Student: The target is a DUF1871 family protein from Niallia taxi: MDNQEVNVELVMLLDEWDPFKIGKGNYDTEIADCVYAVHKIDNVEELAAKIQKIYEFSFEETIPMENCLSISAKLLLTKESGSCAL

The starting antibody Fv is: VH: EVQLVESGGGLVQPGGSLRLSCAASGFLFRAKAMNWVRQAPGKGLEWVSYILPGESNKYYADSVKGRFTISRDNAKNSLYLQMNSLRAEDTAVYYCARLGRRVSIYTGRYYDDYWGQGTLVTVSS VL: DIVMTQSPLSLPVTPGEPASISCRSSQSLLNIFGNNLLDWYLQKPGQSPQLLIYLASRRFSGVPDRFSGSGSGTDFTLKISRVEAEDVGVYYCMQSDDLFTFGQGTRLEIK

Here is the predicted structure of the unmutated complex.
């Protein structure tokens, strides 16, 4: 799976995540920033912290770290597999 | 129905100040980055300012930086533009707008593009 | 800063004939997802701008299929296959890769 296909799958995961329960399509800027971060960070805890900061920067609301760790693990598995089989 | 309604335009002298308001309804305002765009009479569109869904992160065109302040009140579904040190070249219709900036995967399904009717600001002696 | 340049600036067209508007950016608008962050707007006389085309080539909801966008990187084109009287107005391209920048506009008129 090429980088564009991986990026599509990462975006789909993040759009479905909806951490503030406000609905799909409300996080486009944050999702873009998270996808860039996934390509730069291989550590689950480091990526989770980055994701938390990205959303907090935009919304000024903190996502619980437990939730950020969960999505971070899913994103890194997707990057490593290069597939949407998750 | 989505509505963006600007107010607060008028006639003001050079060096003066004016505060524009935009009342939003029909969409989840607090989740959307919001913009001001202006159009001088007989001229093209010029992007002015942008604010993220939170109330702290703000961006400005070079032409207004240091003179204009964008703000929002998410509890009141309202966007504001404080304009100080006004100049004749600031004369324009000012639009409150939601301009889409999209990650590619969201193409077409949830693309937002909303504009108000505009409010006229005239800066003249 | 990204500069957006449109041509022509004035476009008189006979009804029923095609029209083509060019937009060029000072740097590539292609993102890592393979999309171009370039939109087209129409401002009809006395109205607010309305979105026609987003991501260079996608028609916005309710836009007739006679409107099409193409191009990639720095060079973009809006085409109208058969101009109708209701298409009169000013057409703007806009980049959204680094903040927002509009082109100068192209005034389409029926001759």
């Amino acid at each position: 799976m090429d980088n564009q296909e991986v990026n599509v799958e990462l975006v789909m995961l993040l759009d479905e995540w909806d951490p503030f329960k406000i609905g799909k399509g409300n996080y486009d800027t944050e999702i873009a920033d998270c996808v860039y971060a996934v390509h730069k960070i291989d550590n689950v805890e480091e990526l989770a912290a980055k994701i938390q900061k990205i959303y907090e920067f935009s919304f000024e609301e903190t996502i619980p770290m437990e939730n950020c760790l969960s999505i971070s693990a899913k994103l890194l598995l997707t990057k490593e597999s290069g597939s949407c089989a998750l | 129905e989505v509505q963006l309604v600007e107010s607060g335009g008028g006639l003001v002298q050079p060096g003066g100040s004016l505060r524009l308001s935009c009342a939003a309804s029909g969409f989840l305002f607090r989740a959307k980055a919001m913009n001001w765009v202006r159009q001088a009479p007989g001229k093209g569109l010029e992007w002015v300012s942008y604010i993220l869904p939170g109330e702290s992160n703000k961006y400005y065109a070079d032409s207004v930086k240091g003179r204009f302040t964008i703000s929002r009140d998410n509890a009141k579904n309202s966007l504001y533009l404080q304009m100080n040190s006004l100049r004749a070249e600031d004369t324009a219709v000012y639009y409150c707008a939601r301009l889409g900036r999209r990650v590619s995967i969201y193409t077409g399904r949830y693309y937002d593009d909303y504009w108000g009717q505009g409010t006229l600001v005239t800066v003249s002696s | 800063d990204i500069v957006m340049t449109q041509s022509p600036l004035s476009l008189p067209v006979t009804p029923g004939e095609p029209a083509s508007i060019s937009c060029r950016s000072s740097q590539s608008l292609l993102n890592i997802f393979g999309n171009n962050l370039l939109d087209w707007y129409l401002q009809k006389p006395g109205q607010s701008p309305q979105l026609l085309i987003y991501l260079a080539s996608r028609r916005f909801s309710g836009v007739p299929d006679r409107f099409s966008g193409s191009g990639s990187g720095t060079d973009f084109t809006l085409k109208i296959s058969r101009v109708e009287a209701e298409d009169v107005g000013v057409y703007y391209c806009m980049q959204s890769d680094d903040l927002f920048t509009f082109g100068q506009g192209t005034r389409l008129e029926i001759k």

Tutor: Every structure and every verdict on binding here comes from prediction, not measurement.

Student: Numbering each chain sequentially, the first round changes heavy-chain Gly54 to Tyr. Should I worry about binding?

Tutor: Yes, it is predicted to worsen sharply. Gly54, in CDR-H2, forms a backbone-to-backbone hydrogen bond with target Ser58, and the variant has no reliable bound pose. Glycine probably allows a close approach that a bulky ring prevents. The starting design remains the incumbent.

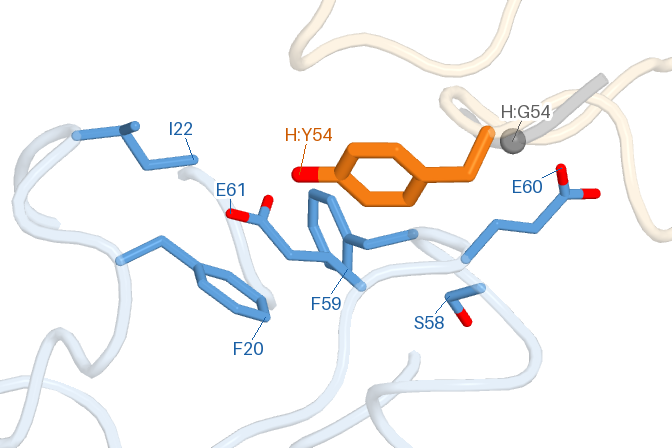
Heavy-chain Gly54 to Tyr is shown near target Ser58, Phe59 and Glu60, with the old residue gray, the new one orange and the target's residues blue. Only one of the repeated predictions is pictured each time, with dashes for its possible hydrogen bonds; a bond that most other predictions lack is treated as absent in the text.

Student: Assess whether heavy-chain Asp113 to Asn damages binding.

Tutor: It does; predicted binding suffers badly, so Asp stays. This CDR-H3 residue has no steady target contact, yet neutralizing it leaves the docking uncertain. The contacts don't explain why, though the charge might support the loop's shape.

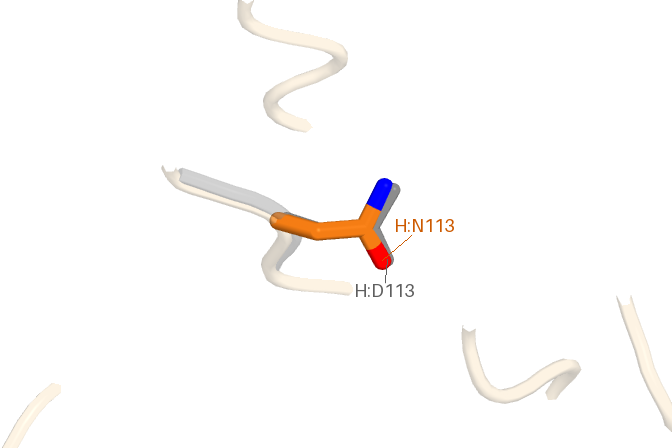
Heavy-chain Asp113 to Asn is shown with no target residue close enough to draw.

Student: What happens with light-chain Phe33 to Tyr?

Tutor: Predicted binding falls steeply, and the incumbent stands. Phe33 in CDR-L1 rests against target Asn7, Val11, Ala32 and Val35, with a backbone hydrogen bond to Gln4. Tyrosine yields no dependable complex, perhaps because its hydroxyl is costly to bury in this largely nonpolar patch.

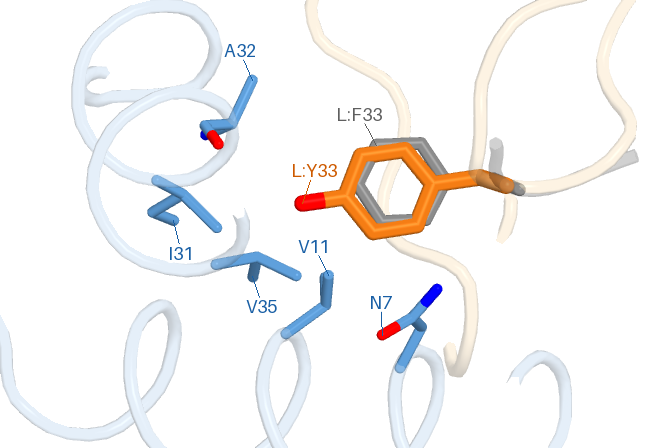
Light-chain Phe33 to Tyr is shown beside target Asn7, Val11, Ala32 and Val35.

Student: Briefly, what is the expected effect of heavy-chain Leu28 to Asn, Ser56 to Thr and Tyr106 to Asn together?

Tutor: They are expected to diminish binding greatly, and none is kept. In the incumbent, Leu28 in CDR-H1 touches target Ile22, Ser56 in CDR-H2 hydrogen-bonds to target Glu60, and Tyr106 in CDR-H3 lies against target Val11 and Asp15. The variant cannot be placed reliably. Small polar asparagines may sacrifice packing, but no single substitution can be blamed.

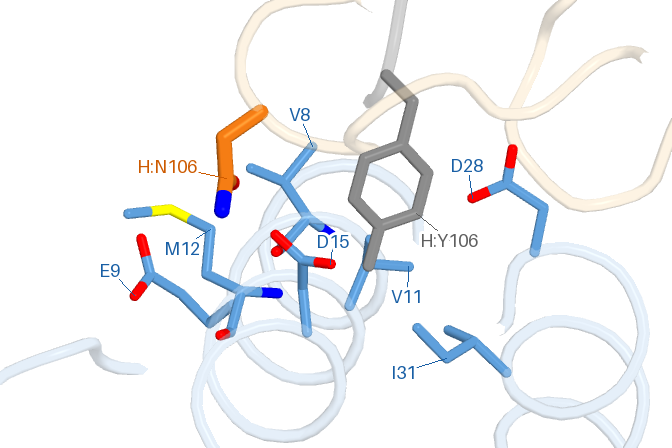
Heavy-chain Tyr106 to Asn is shown near target Val8, Val11 and Asp15.

Student: If the binder carried heavy-chain Val103 to Met, would binding get stronger?

Tutor: No, it is predicted to weaken greatly, so Val stays. This CDR-H3 valine nestles among target Val11, Asp28 and Ala32. With methionine no clear binding mode emerges, suggesting limited room against these helices.

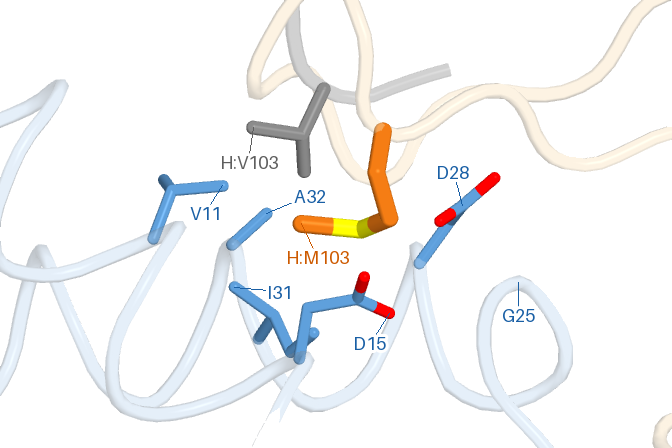
Heavy-chain Val103 to Met is shown among target Val11, Asp15, Asp28 and Ala32.

Student: Should I be concerned about heavy-chain Val103 to Phe?

Tutor: Yes, modelled binding is far worse, with no trustworthy pose to replace valine's contacts. Both replacements are hydrophobic but larger, so valine's compact, branched shape seems to matter. The incumbent holds.

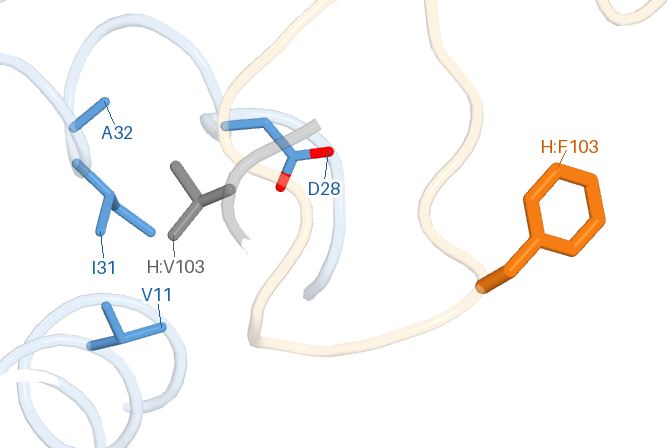
Heavy-chain Val103 to Phe is shown with target Val11, Asp28, Ile31 and Ala32.

Student: Does light-chain Gly34 to Asn damage binding?

Tutor: It doesn't; predicted binding improves. Glycine at this CDR-L1 position only grazes target Gln4, whereas asparagine packs against it. A modest polar side chain plausibly suits that polar neighbour. This variant becomes the incumbent.

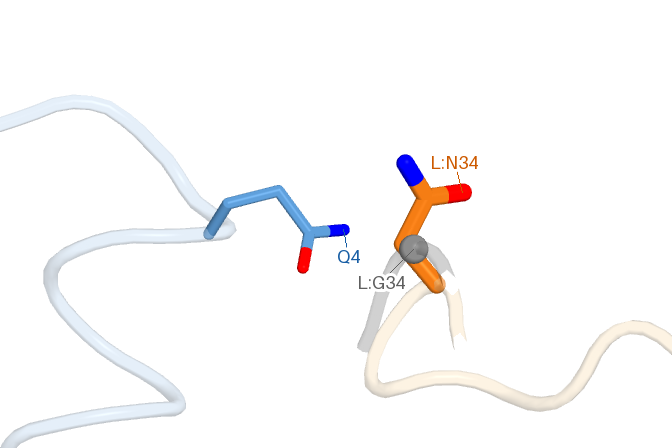
Light-chain Gly34 to Asn is shown next to target Gln4.

Student: What happens to binding with heavy-chain Pro53 to Asp?

Tutor: It is predicted to drop a long way, so this round changes nothing. Pro53 in CDR-H2 leans on target Phe59, and the variant finds no settled pose. In this incumbent, an added negative charge may be poorly accommodated there.

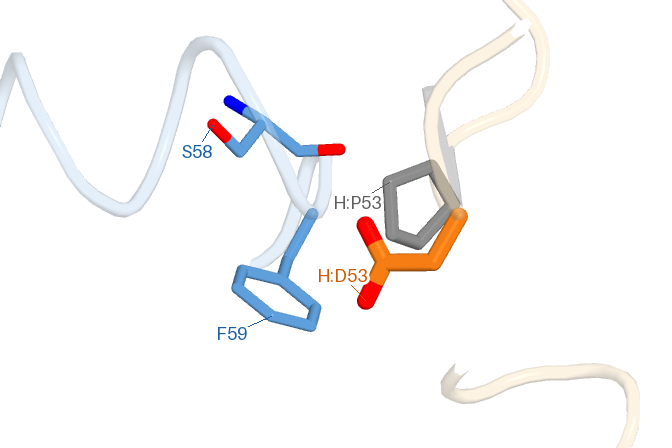
Heavy-chain Pro53 to Asp is shown beside target Ser58 and Phe59.

Student: What should I expect from heavy-chain Leu52 to His and Asn57 to Trp, plus light-chain Ile32 to Trp?

Tutor: Binding is expected to diminish severely, and all are discarded. Heavy-chain Leu52 contacts target Phe57 and Ser58, while heavy-chain Asn57 touches that same phenylalanine and hydrogen-bonds to its backbone. Light-chain Ile32 meets target Val35 and Tyr36, with backbone hydrogen bonds to Gln4 and Asn7. No convincing complex remains. The tryptophans may crowd these sites, or histidine may be too polar, but their effects cannot be separated.

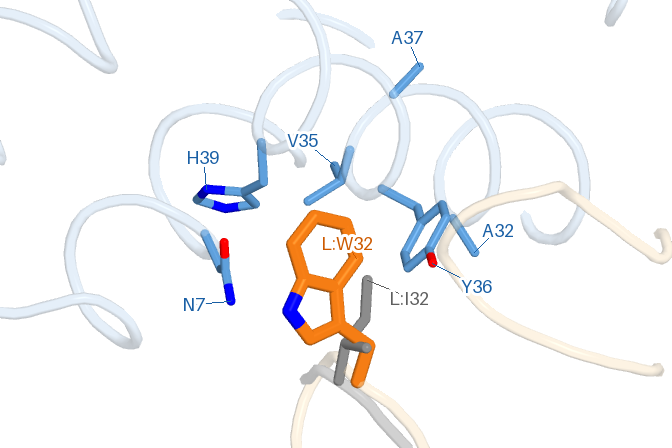
Light-chain Ile32 to Trp is shown near target Asn7, Val35, Tyr36 and His39.

Student: Would heavy-chain Ala33 to Lys strengthen binding?

Tutor: No, computed binding weakens sharply, and the incumbent stays. Ala33 in CDR-H1 has no consistent target contact, and lysine leaves the pose unresolved. The contacts offer no explanation.

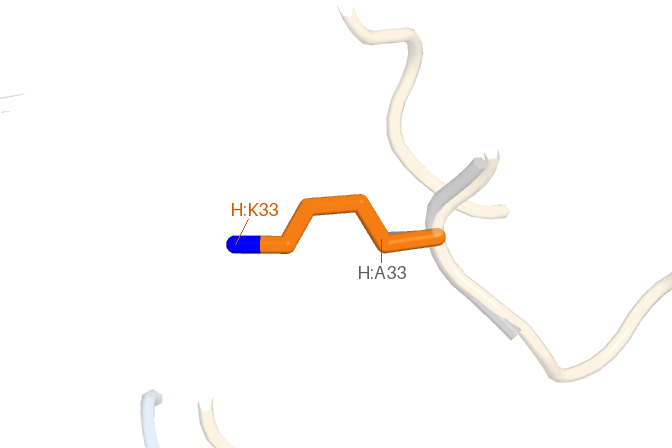
Heavy-chain Ala33 to Lys is shown with no target residue within drawing range.

Student: Next come heavy-chain Ala33 to Lys, Pro53 to Asp and Ser56 to Lys together. Should I worry about binding?

Tutor: No, it is predicted to improve greatly, making this the incumbent. Lys33 now touches target Thr29 and forms a salt bridge with Glu30. Asp53 keeps the contact with target Phe59 and adds a backbone-to-backbone hydrogen bond with Ser58, although it lies near the like charge of Glu30. Lys56 retains the backbone hydrogen bond to target Glu60 and trades serine's other hydrogen bond for packing. Elsewhere, heavy-chain Ala31 reaches target Ile22, and heavy-chain Arg102 gains a backbone hydrogen bond to target Asp28.

Lys33 and Asp53 each fare badly alone, so context matters. Perhaps the lysine offsets the aspartate's repulsion from target Glu30. Lys56 is never tried alone, so its share is unknown.

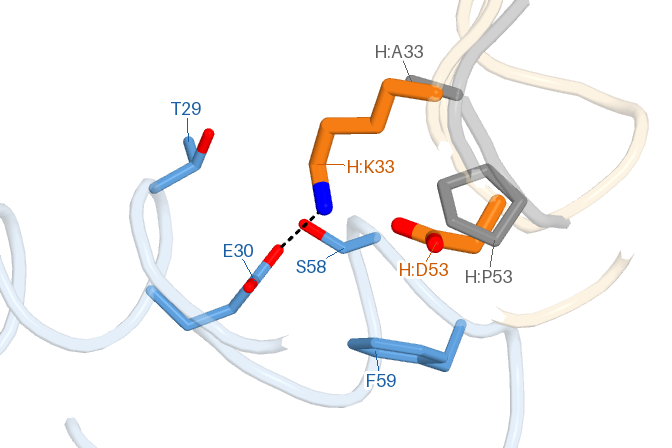
Heavy-chain Pro53 to Asp and Ala33 to Lys are shown with target Thr29, Glu30, Ser58 and Phe59.

Student: Assess whether heavy-chain Ser104 to Val harms binding.

Tutor: It doesn't; modelled binding improves, and the substitution is carried forward. Serine in this CDR-H3 position scarcely reaches target Asp28. Valine packs against target Val11, Asp28 and Ala32 and makes a backbone hydrogen bond to Asp28. Its small nonpolar branches probably cover this helical surface better than a hydroxyl does.

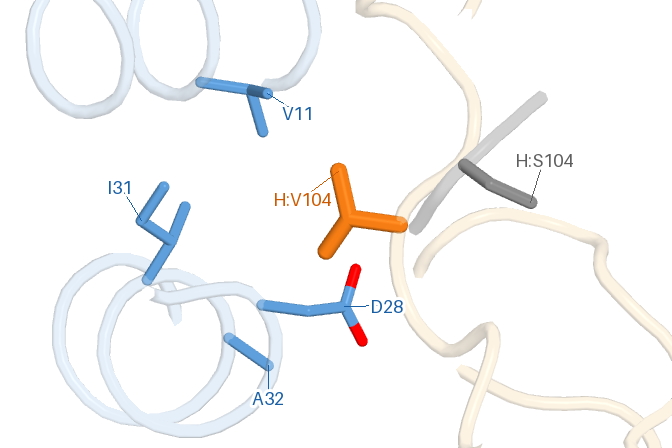
Heavy-chain Ser104 to Val is shown among target Val11, Asp28, Ile31 and Ala32.

Student: What happens in the light-chain Ile32 to Leu variant?

Tutor: Predicted binding stays about level, so Ile remains. In this incumbent it makes a backbone hydrogen bond to target Gln4. Leucine instead touches target Tyr36, while heavy-chain Tyr110 picks up target Lys24 and Gly25. The gains and the loss may roughly cancel.

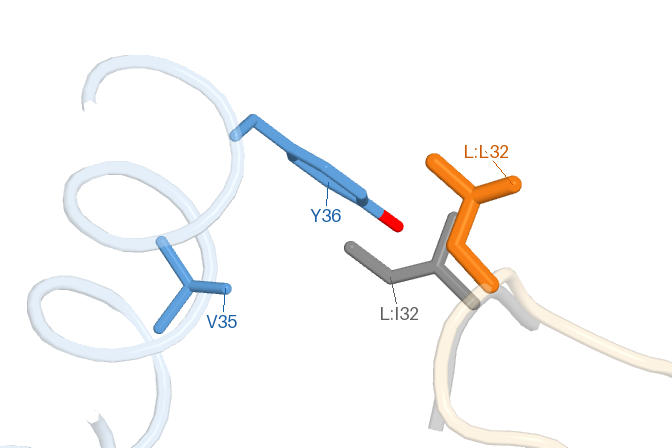
Light-chain Ile32 to Leu is shown beside target Val35 and Tyr36.

Student: In short, what is the expected effect of heavy-chain Tyr59 to Pro?

Tutor: It is expected to diminish binding greatly, and it is dropped. Tyr59 in CDR-H2 only brushes target Phe57, yet the variant lacks a credible pose. Proline restricts the backbone and removes an amide hydrogen, so it may distort the support for this loop.

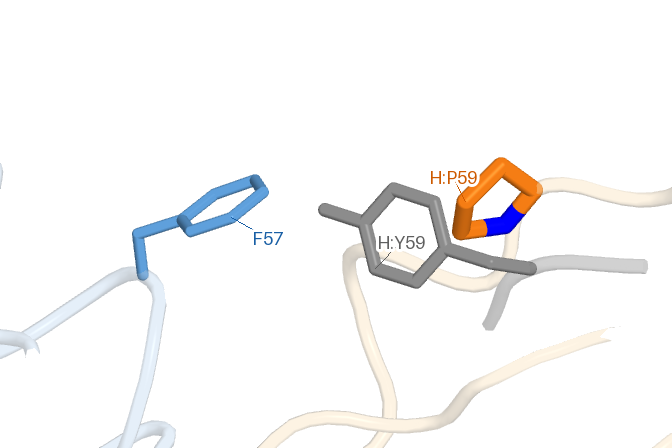
Heavy-chain Tyr59 to Pro is shown near target Phe57.

Student: With heavy-chain Arg30 to Leu, Lys33 to Ile and Asn57 to Met, would binding get stronger?

Tutor: No, it is predicted to weaken drastically, leaving the incumbent in place. Arg30 only skims target Phe20, Ile22 and Phe59, but Lys33 pairs with target Glu30, and Asn57 hydrogen-bonds to the backbone of target Phe57. Nonpolar replacements cannot reproduce those polar bonds, which may be why no firm pose appears, though this round isolates none of them.

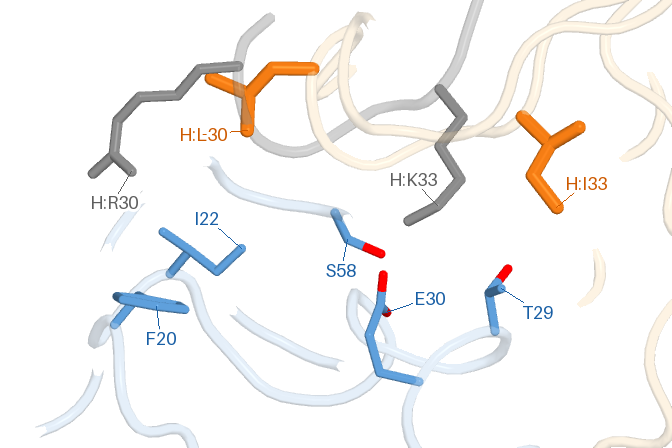
Heavy-chain Lys33 to Ile and Arg30 to Leu are shown with target Phe20, Ile22, Thr29 and Glu30.

Student: Which design is best overall?

Tutor: The one carrying light-chain Gly34 to Asn with heavy-chain Ala33 to Lys, Pro53 to Asp, Ser56 to Lys and Ser104 to Val. It is predicted to bind far better than the start, with a confidently modelled interface.

Its sequence is: VH: EVQLVESGGGLVQPGGSLRLSCAASGFLFRAKKMNWVRQAPGKGLEWVSYILDGEKNKYYADSVKGRFTISRDNAKNSLYLQMNSLRAEDTAVYYCARLGRRVVIYTGRYYDDYWGQGTLVTVSS VL: DIVMTQSPLSLPVTPGEPASISCRSSQSLLNIFNNNLLDWYLQKPGQSPQLLIYLASRRFSGVPDRFSGSGSGTDFTLKISRVEAEDVGVYYCMQSDDLFTFGQGTRLEIK

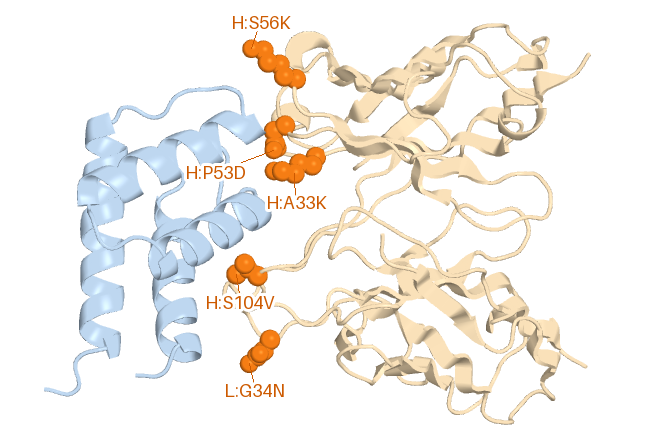
The whole final complex is shown with the target pale blue, the binder pale orange and the side chains that differ from the start as orange spheres.

Student: What does this target want from a binder?

Tutor: Against the target's helical patch around Val11, Ala32 and Val35, the predictions favor closely fitted nonpolar groups: compact valines at heavy-chain 103 and 104, and phenylalanine at light-chain 33. Both valines also make backbone hydrogen bonds to target Asp28, while heavy-chain Tyr106 covers target Val8 and Val11. Asparagine is preferred to glycine at light-chain 34, although it is not among the final design's main contacts.

Along target Phe57 to Glu60, they favor a CDR-H2 rich in backbone hydrogen bonds, retaining heavy-chain Leu52, Gly54 and Asn57. Heavy-chain Lys33, Asp53 and Lys56 are favored as a set, with Lys33 meeting target Glu30. Nearby, heavy-chain Leu28 covers target Ile22, and heavy-chain Lys32 hydrogen-bonds to target Asn26.

The predictions disfavor extra bulk at heavy-chain 54 or 103, a hydroxyl on light-chain Phe33, and adding heavy-chain Lys33 or Asp53 alone. They also disfavor proline at heavy-chain 59 and asparagine at heavy-chain 113, even though those positions have little or no contact with the target.